The target is an acyl carrier protein from Bacteroidota: MDNKKLKETIISVVEDFFEDELEIEFDKSVTDCKLFGGDGPLDSMSLVTLLVNLEEVIEDEFNISLVLANEKAMSRRTSPFSRLNYLIDFILEEIQNSNEK

The starting binder is a nanobody: QVQLVESGGALVQPGGSLRLSCAASGFTVKGRTMRWYRQAPGKEREWVAGMYRVTGRKSYEDSVKGRFTISRDDARNTVYLQMNSLKPEDTAVYYCNVRDFRSYWGQGTQVTVSS

Here is the predicted structure of the unmutated complex.
Amino acid sequence: MDNKKLKETIISVVEDFFEDELEIEFDKSVTDCKLFGGDGPLDSMSLVTLLVNLEEVIEDEFNISLVLANEKAMSRRTSPFSRLNYLIDFILEEIQNSNEK
Amino acid sequence: QVQLVESGGALVQPGGSLRLSCAASGFTVKGRTMRWYRQAPGKEREWVAGMYRVTGRKSYEDSVKGRFTISRDDARNTVYLQMNSLKPEDTAVYYCNVRDFRSYWGQGTQVTVSS
């Protein structure tokens, strides 16, 4: 598994989402950007839409099946969806956990 | 009733071009992720290209990047695969796909790239 290629793909999908769906300027060199919660740009519907888009792209490009919006993720004290770098780390962790099962 | 019908497959020389069509009925392609797969003789079906419902993002398998383009015509409820610079290794039956609770496939269209 090439984690660098995966991270670049995740950033690219988020970039497309910000620019095309939200019409928000996105600086892909900054991974400490807000996503969901607080004054972040995503609401619940746009978050779920982004997560489904990530699942589909990752499945096709990396041949890995993931479910990102799951009960375990929703119950974490620190939301993995609040910032881009947290989301990236969460996806990497979910892939590692899927491989160990 | 979800139905997908591929067309446009043909015999073509290396370096040539083809445009495949996937006519959809029973759903609207604009709201769905649409994919192309192909299956060469004696091989497993492999993903070729995808167009994702949210952003219209397009993704391609590495060997077709820069040569193939997926697109959509919402008025005709049809998805296309423009294939340029065709190679003998692109010879396969090409399938259109949509997925919700299950995958739906067309019958496929044969592309043959030969001198």
């Amino acid at each position: 598994m090439d984690n660098k290629k995966l991270k670049e793909t995740i950033i690219s999908v988020v970039e497309d989402f910000f620019e095309d769906e939200l019409e928000i300027e996105f600086d892909k060199s900054v991974t400490d950007c807000k996503l969901f919660g607080g004054d972040g740009p995503l609401d619940s519907m746009s978050l779920v839409t982004l997560l489904v888009n990530l699942e589909e792209v990752i499945e096709d490009e990396f041949n890995i099946s993931l479910v990102l919006a799951n009960e375990k993720a929703m119950s974490r004290r620190t939301s993995p969806f609040s910032r881009l770098n947290y989301l990236i780390d969460f996806i990497l962790e979910e892939i590692q956990n899927s491989n160990e099962k | 009733q979800v139905q997908l019908v591929e067309s446009g497959g043909a015999l073509v020389q290396p370096g040539g071009s083809l445009r495949l069509s996937c006519a959809a009925s029973g759903f609207t392609v604009k709201g769905r992720t649409m994919r192309w797969y192909r299956q060469a003789p004696g091989k497993e079906r492999e993903w070729v290209a995808g167009m994702y419902r949210v952003t219209g993002r397009k993704s391609y398998e590495d060997s077709v990047k820069g040569r193939f383009t997926i697109s959509r015509d919402d008025a005709r409820n049809t998805v296309y695969l423009q294939m340029n610079s065709l190679k003998p290794e692109d010879t396969a039956v090409y399938y259109c796909n949509v997925r919700d609770f299950r995958s739906y496939w067309g019958q496929g269209t044969q592309v043959t790239v030969s001198s």

The site is a helical, strongly acidic surface, where target D16, D20, E21, E56, D60 and E61 lie alongside hydrophobic V13, F17 and V57. The nanobody meets it mainly through CDR2. Residues are numbered sequentially along each chain, not by an antibody scheme.

All structures and outcomes here are computed, and none has been measured. Each design alters the template, meaning the best sequence so far.

## Design 1: S59Y and R99D

With S59Y and R99D, predicted affinity falls sharply relative to the template. Binder S59 had hydrogen-bonded to target E61, and R99 had formed a salt bridge with target E59. Now no reliable complex emerges. Tyrosine may crowd its neighbors, and aspartate may repel the acidic surface.

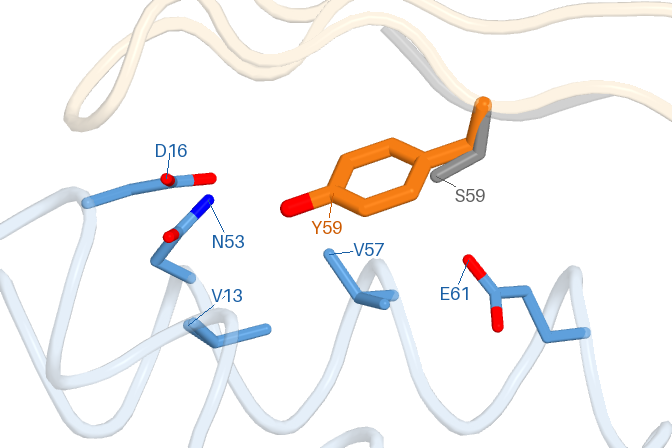
S59Y laid onto the template's pose, with the old side chain gray, the new one orange, and target residues including V57 and E61 blue. Dashes in these pictures mark polar contacts in a single prediction; only those that persist from model to model count as bonds in the text.

## Design 2: Y52H and S59T

Y52H with S59T greatly impairs predicted binding. In the template, Y52 rests against target E56, V57 and D60 and hydrogen-bonds to D60. The variant cannot be placed confidently, perhaps because histidine falls short of that bond or branched threonine fits poorly beside target E61.

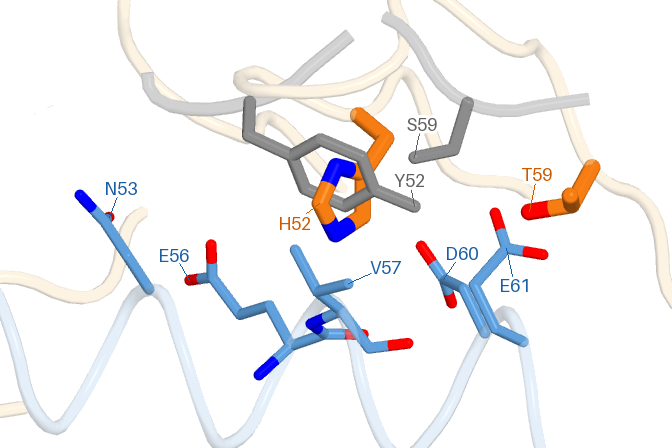
Y52H and S59T near target E56, V57, D60 and E61.

## Design 3: Y52F and T55I

In silico, Y52F with T55I looks like a wash, so the template stays. Binder F52 keeps the ring's packing but loses the hydrogen bond to target D60. Binder I55 still touches target D16 and F17 and trades D20 for N53, while the binder's G56 backbone gains a hydrogen bond to target D20. Gains and losses may cancel.

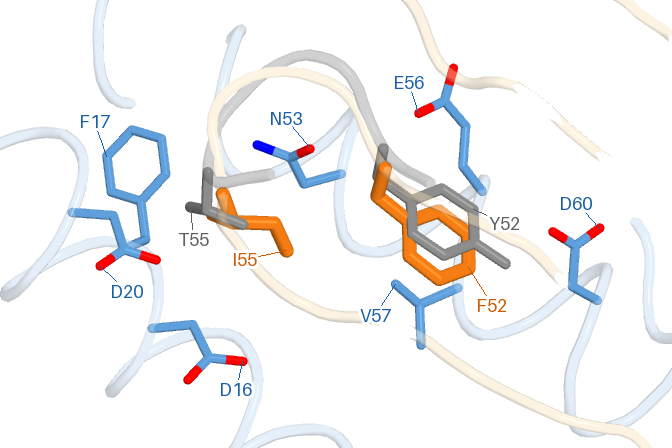
T55I and Y52F with target D16, F17, D20, N53 and D60.

## Design 4: R35N and T55Y

For the R35N and T55Y variant, computed affinity drops steeply, and its position on the target is uncertain. Neutral asparagine cannot replace the salt bridge from binder R35 to target D60. Tyrosine may also be too bulky for threonine's spot against target D16, F17 and D20.

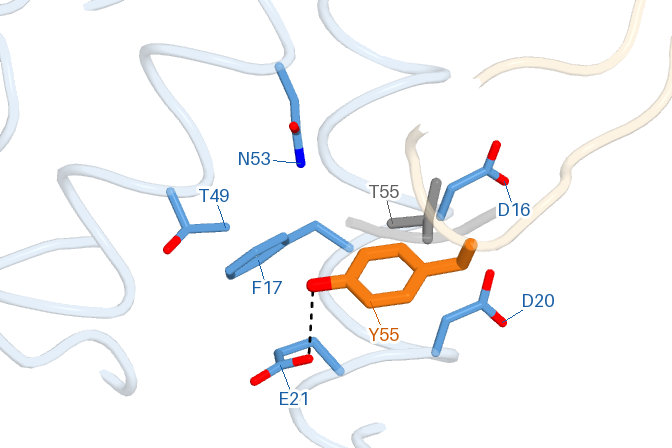
T55Y beside target D16, F17 and D20.

## Design 5: R35L and R99Q

R35L paired with R99Q severely weakens modelled binding. The arginines had formed salt bridges with target D60 and E59, respectively, and their replacements yield no convincing complex. Losing positive charge opposite these acids is a plausible cause.

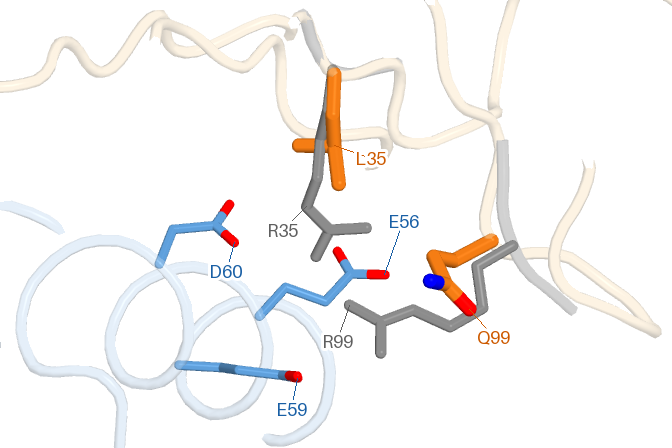
R99Q and R35L laid onto the template's pose, near target E56, E59 and D60.

## Design 6: R35Q and R99H

Checked computationally, R35Q with R99H looks like a major downgrade, with no dependable binding arrangement. Both replacements are polar but largely uncharged, which suggests that polarity alone cannot stand in for both bridges to target D60 and E59.

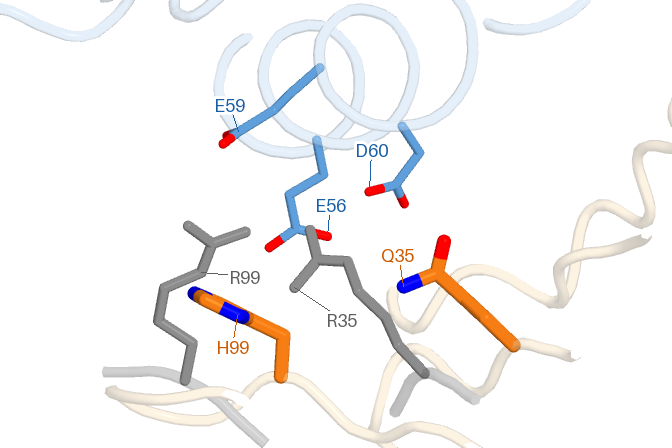
R99H and R35Q with target E56, E59 and D60.

## Design 7: R35Y and V54T

With R35Y and V54T, predicted affinity falls. Binder Y35 still reaches target D60, through a hydrogen bond instead of a salt bridge. Binder T54 gains a hydrogen bond to target N53 but loses valine's contact with target F17. Either trade could be costly, even though binder R99 now pairs with target D60.

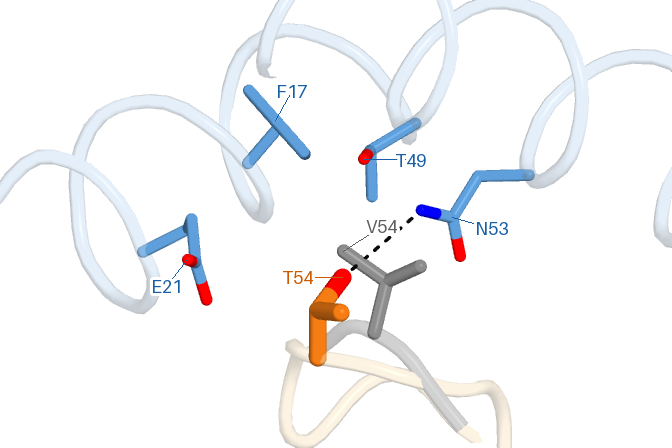
V54T among target F17, E21, T49 and N53.

## Design 8: V54F and R99Y

V54F with R99Y improves predicted binding, and both changes enter the template. The contacts do not explain why. Valine had touched target F17, E21 and T49, whereas phenylalanine touches only T49. Binder Y99 gives up the bridge to target E59 and finds no lasting partner, so that bridge appears dispensable here.

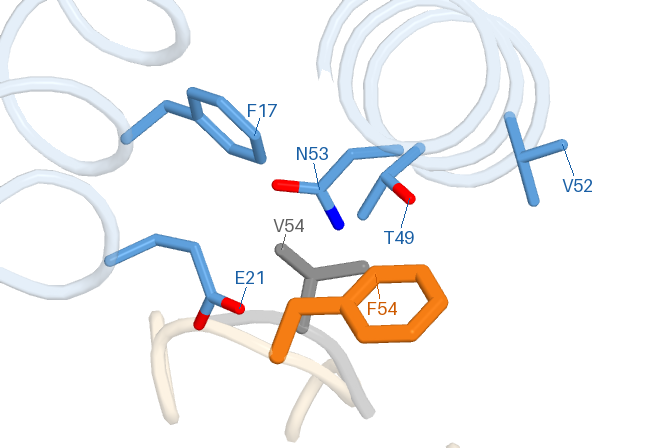
V54F with target F17, E21, T49, V52 and N53.

## Design 9: R53P and R57N

In silico, R53P with R57N looks like a large step down, and no clear pose remains. Binder R53 had made a salt bridge to target E56 and a backbone hydrogen bond to target N53, while R57 had bridged target D16 and E61. Both charges disappear, and proline may also distort CDR2.

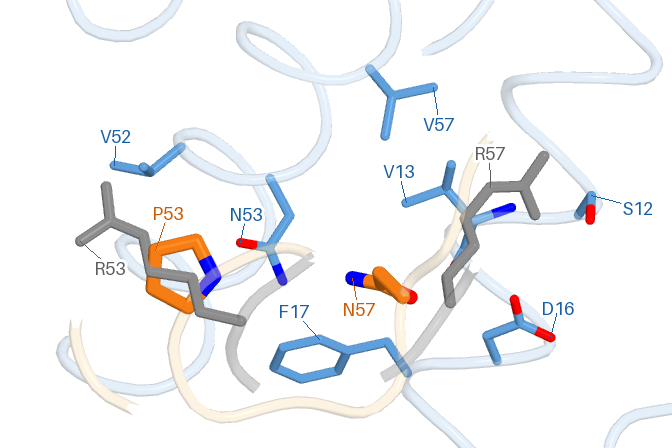
R57N and R53P near target S12, V13, D16 and N53.

## Design 10: T33N and R57Y

For T33N with R57Y, expected affinity falls far below the template's. Binder T33 had hydrogen-bonded to target E56, and R57 had engaged target S12, V13, D16 and E61. Without a trustworthy new structure, the loss cannot be assigned to either change.

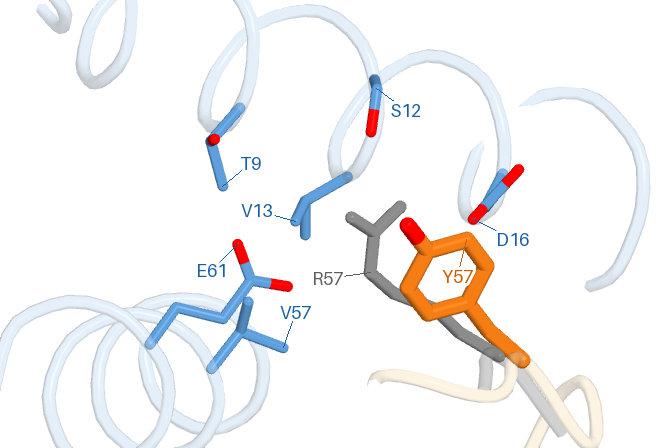
R57Y laid onto the template's pose, beside target S12, V13, D16 and E61.

## Design 11: Y52L and T55H

Y52L with T55H badly impairs computed binding, leaving the complex unresolved. Leucine lacks the flat ring that lay against target E56, V57 and D60. Histidine may also fit poorly where threonine met target D16, F17 and D20.

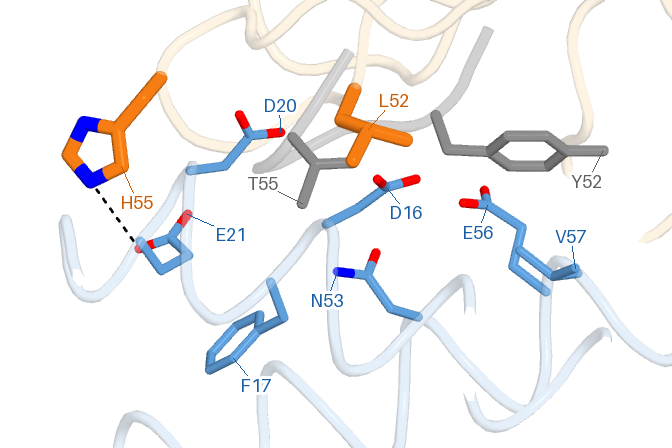
Y52L and T55H with target D16, F17, D20, E56 and V57.

## Design 12: T55I and R57Y

Checked computationally, T55I with R57Y looks like an upgrade, and it becomes the template. Binder Y57 gives up arginine's salt bridges but lies across target S12, V13, D16 and V57, with a hydrogen bond to E61 and a backbone hydrogen bond to D16. Its ring seems suited to this partly hydrophobic patch.

As in design 3, binder I55 reaches target N53, and the G56 backbone bonds to target D20. Since design 10 also contains R57Y, the loss there may stem from T33N, or the tyrosine may need I55 nearby.

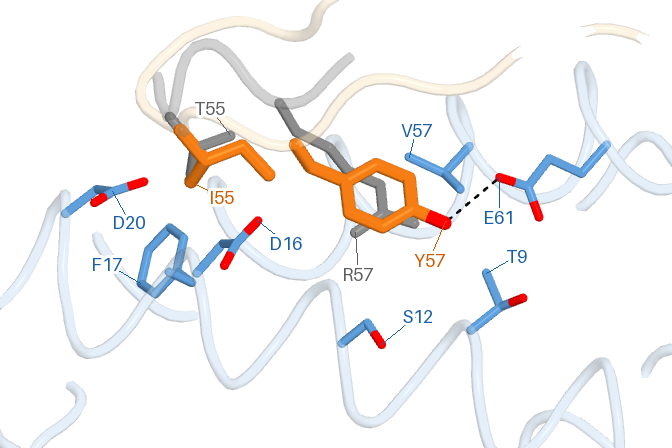
R57Y and T55I with target S12, D16, F17, D20, V57 and E61.

## Design 13: R35K and Y57L

With R35K and Y57L, modelled affinity declines. Lysine preserves the bridge to target D60. Leucine keeps only target V13 and D16 as partners and loses tyrosine's hydrogen bonds, and the binder's G56 backbone lets go of target D20. Y57L is the likelier cause, though it is not tested alone.

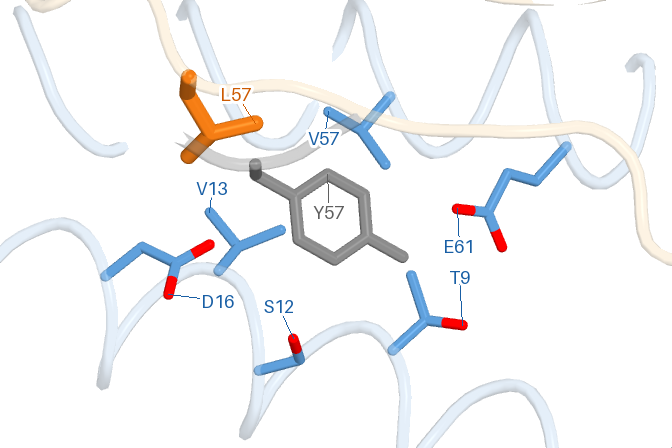
Y57L near target S12, V13, D16, V57 and E61.

## Design 14: T33K and G56R

T33K with G56R weakens predicted binding. Binder K33 gains a salt bridge to target D60, and R56 gains bridges to target D16, E19 and D20. However, threonine's hydrogen bond to target E56 disappears, as does the bridge from binder D62 to target K5. Added charge pairs may not make up for a disturbed fit or the loss of glycine's flexibility.

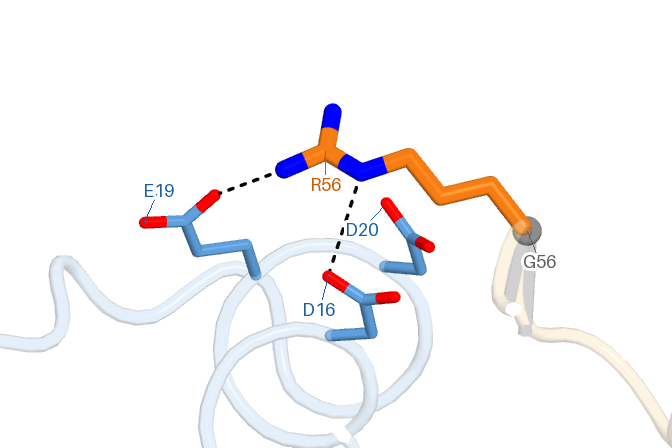
G56R beside target D16, E19 and D20.

## Design 15: Y52W and Y57H

In silico, Y52W with Y57H looks like a severe downgrade, with no credible placement on the target. The tyrosines had hydrogen-bonded to target D60 and E61. Tryptophan may be too large for the first spot, and histidine too short for the second.

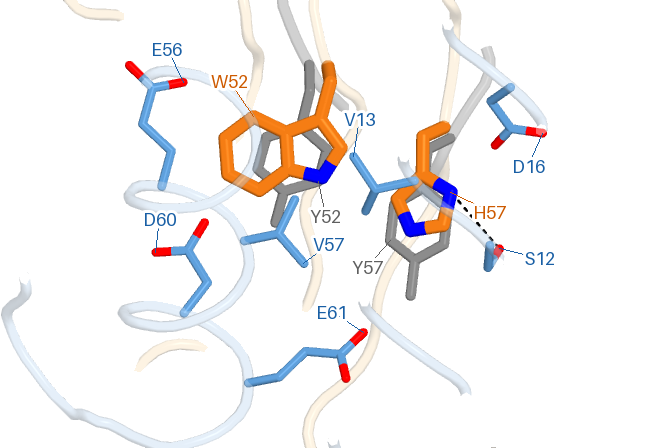
Y57H and Y52W with target V13, D16, V57, D60 and E61.

## Design 16: Y52F and F54P

For Y52F with F54P, predicted affinity plunges and the binding geometry becomes unclear. The changes remove the hydroxyl bonded to target D60 and the ring touching target T49. Because design 3 tolerates Y52F, suspicion falls on proline constraining the loop.

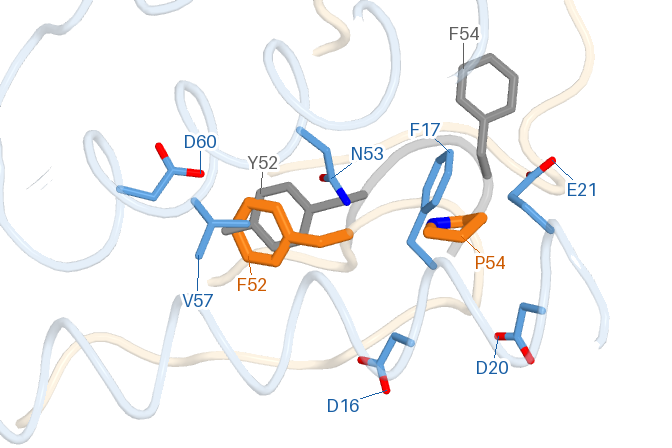
Y52F and F54P near target F17, E21, N53, V57 and D60.

## Design 17: F54Y and Y57F

F54Y with Y57F reduces computed binding. Binder position 54 still touches target T49, and F57 retains tyrosine's packing. The hydrogen bond to target E61 and the backbone bond to target D16 are gone, suggesting that binder Y57 contributes more than its ring.

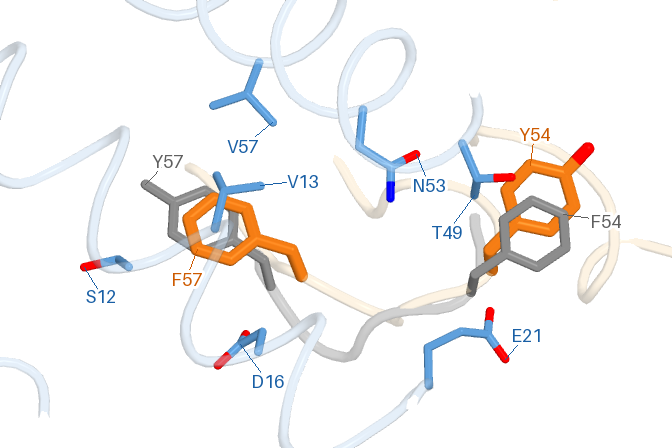
Y57F and F54Y with target S12, V13, D16, T49 and V57.

## Design 18: Y52P and S59V

Checked computationally, Y52P with S59V looks much worse than the template, and no reliable complex appears. Proline removes the ring against target E56, V57 and D60 and may bend the backbone. Valine puts a hydrophobic branch where serine touched target E61.

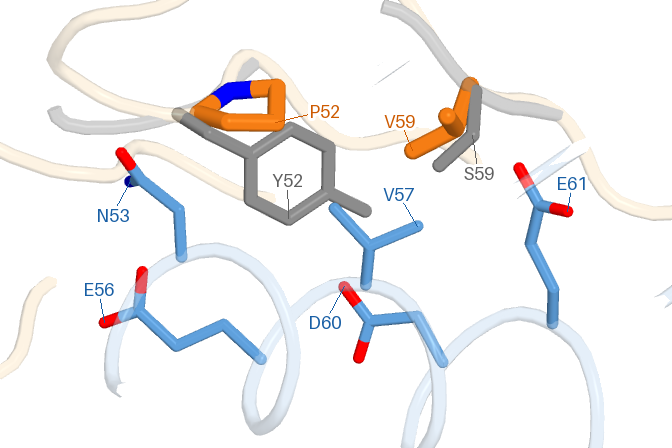
Y52P and S59V laid onto the template's pose, near target E56, V57, D60 and E61.

## What this target wants

The best predicted binder is design 12, which carries V54F, T55I, R57Y and R99Y: QVQLVESGGALVQPGGSLRLSCAASGFTVKGRTMRWYRQAPGKEREWVAGMYRFIGYKSYEDSVKGRFTISRDDARNTVYLQMNSLKPEDTAVYYCNVYDFRSYWGQGTQVTVSS

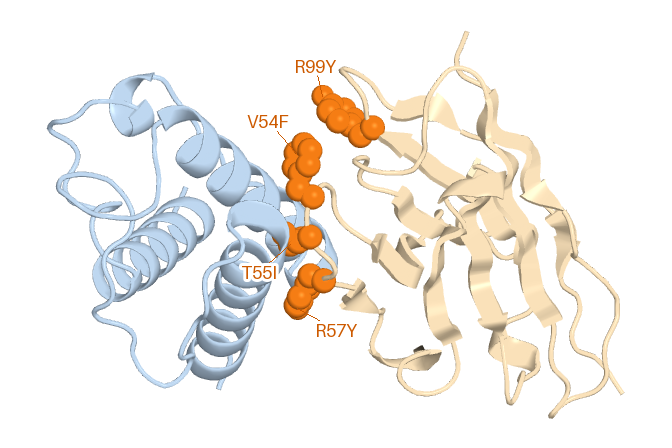
The final complex, with the target pale blue, the binder pale orange, and the V54F, T55I, R57Y and R99Y side chains as orange spheres.

The predictions favor a CDR2 that combines packing with hydrogen bonds to the target's acids. Binder Y52 and Y57 do both, lying against target V57 while bonding to D60 and E61. Phenylalanine can be tolerated at binder position 52, but tyrosine looks preferable at 57. Between them, the favored loop has F54 against target T49, I55 against target F17, and glycine at 56. Each gain comes from a pair of changes, so individual credit remains uncertain.

Around that core, the predictions favor keeping binder R35 opposite target D60, R53 and T33 opposite target E56, and a small serine at 59 beside target E61. Binder position 99 need not be charged. They argue against proline in CDR2, nonaromatic residues at binder position 52, and neutral replacements for R35. Even on this acidic surface, extra positive charge does not guarantee better predicted binding.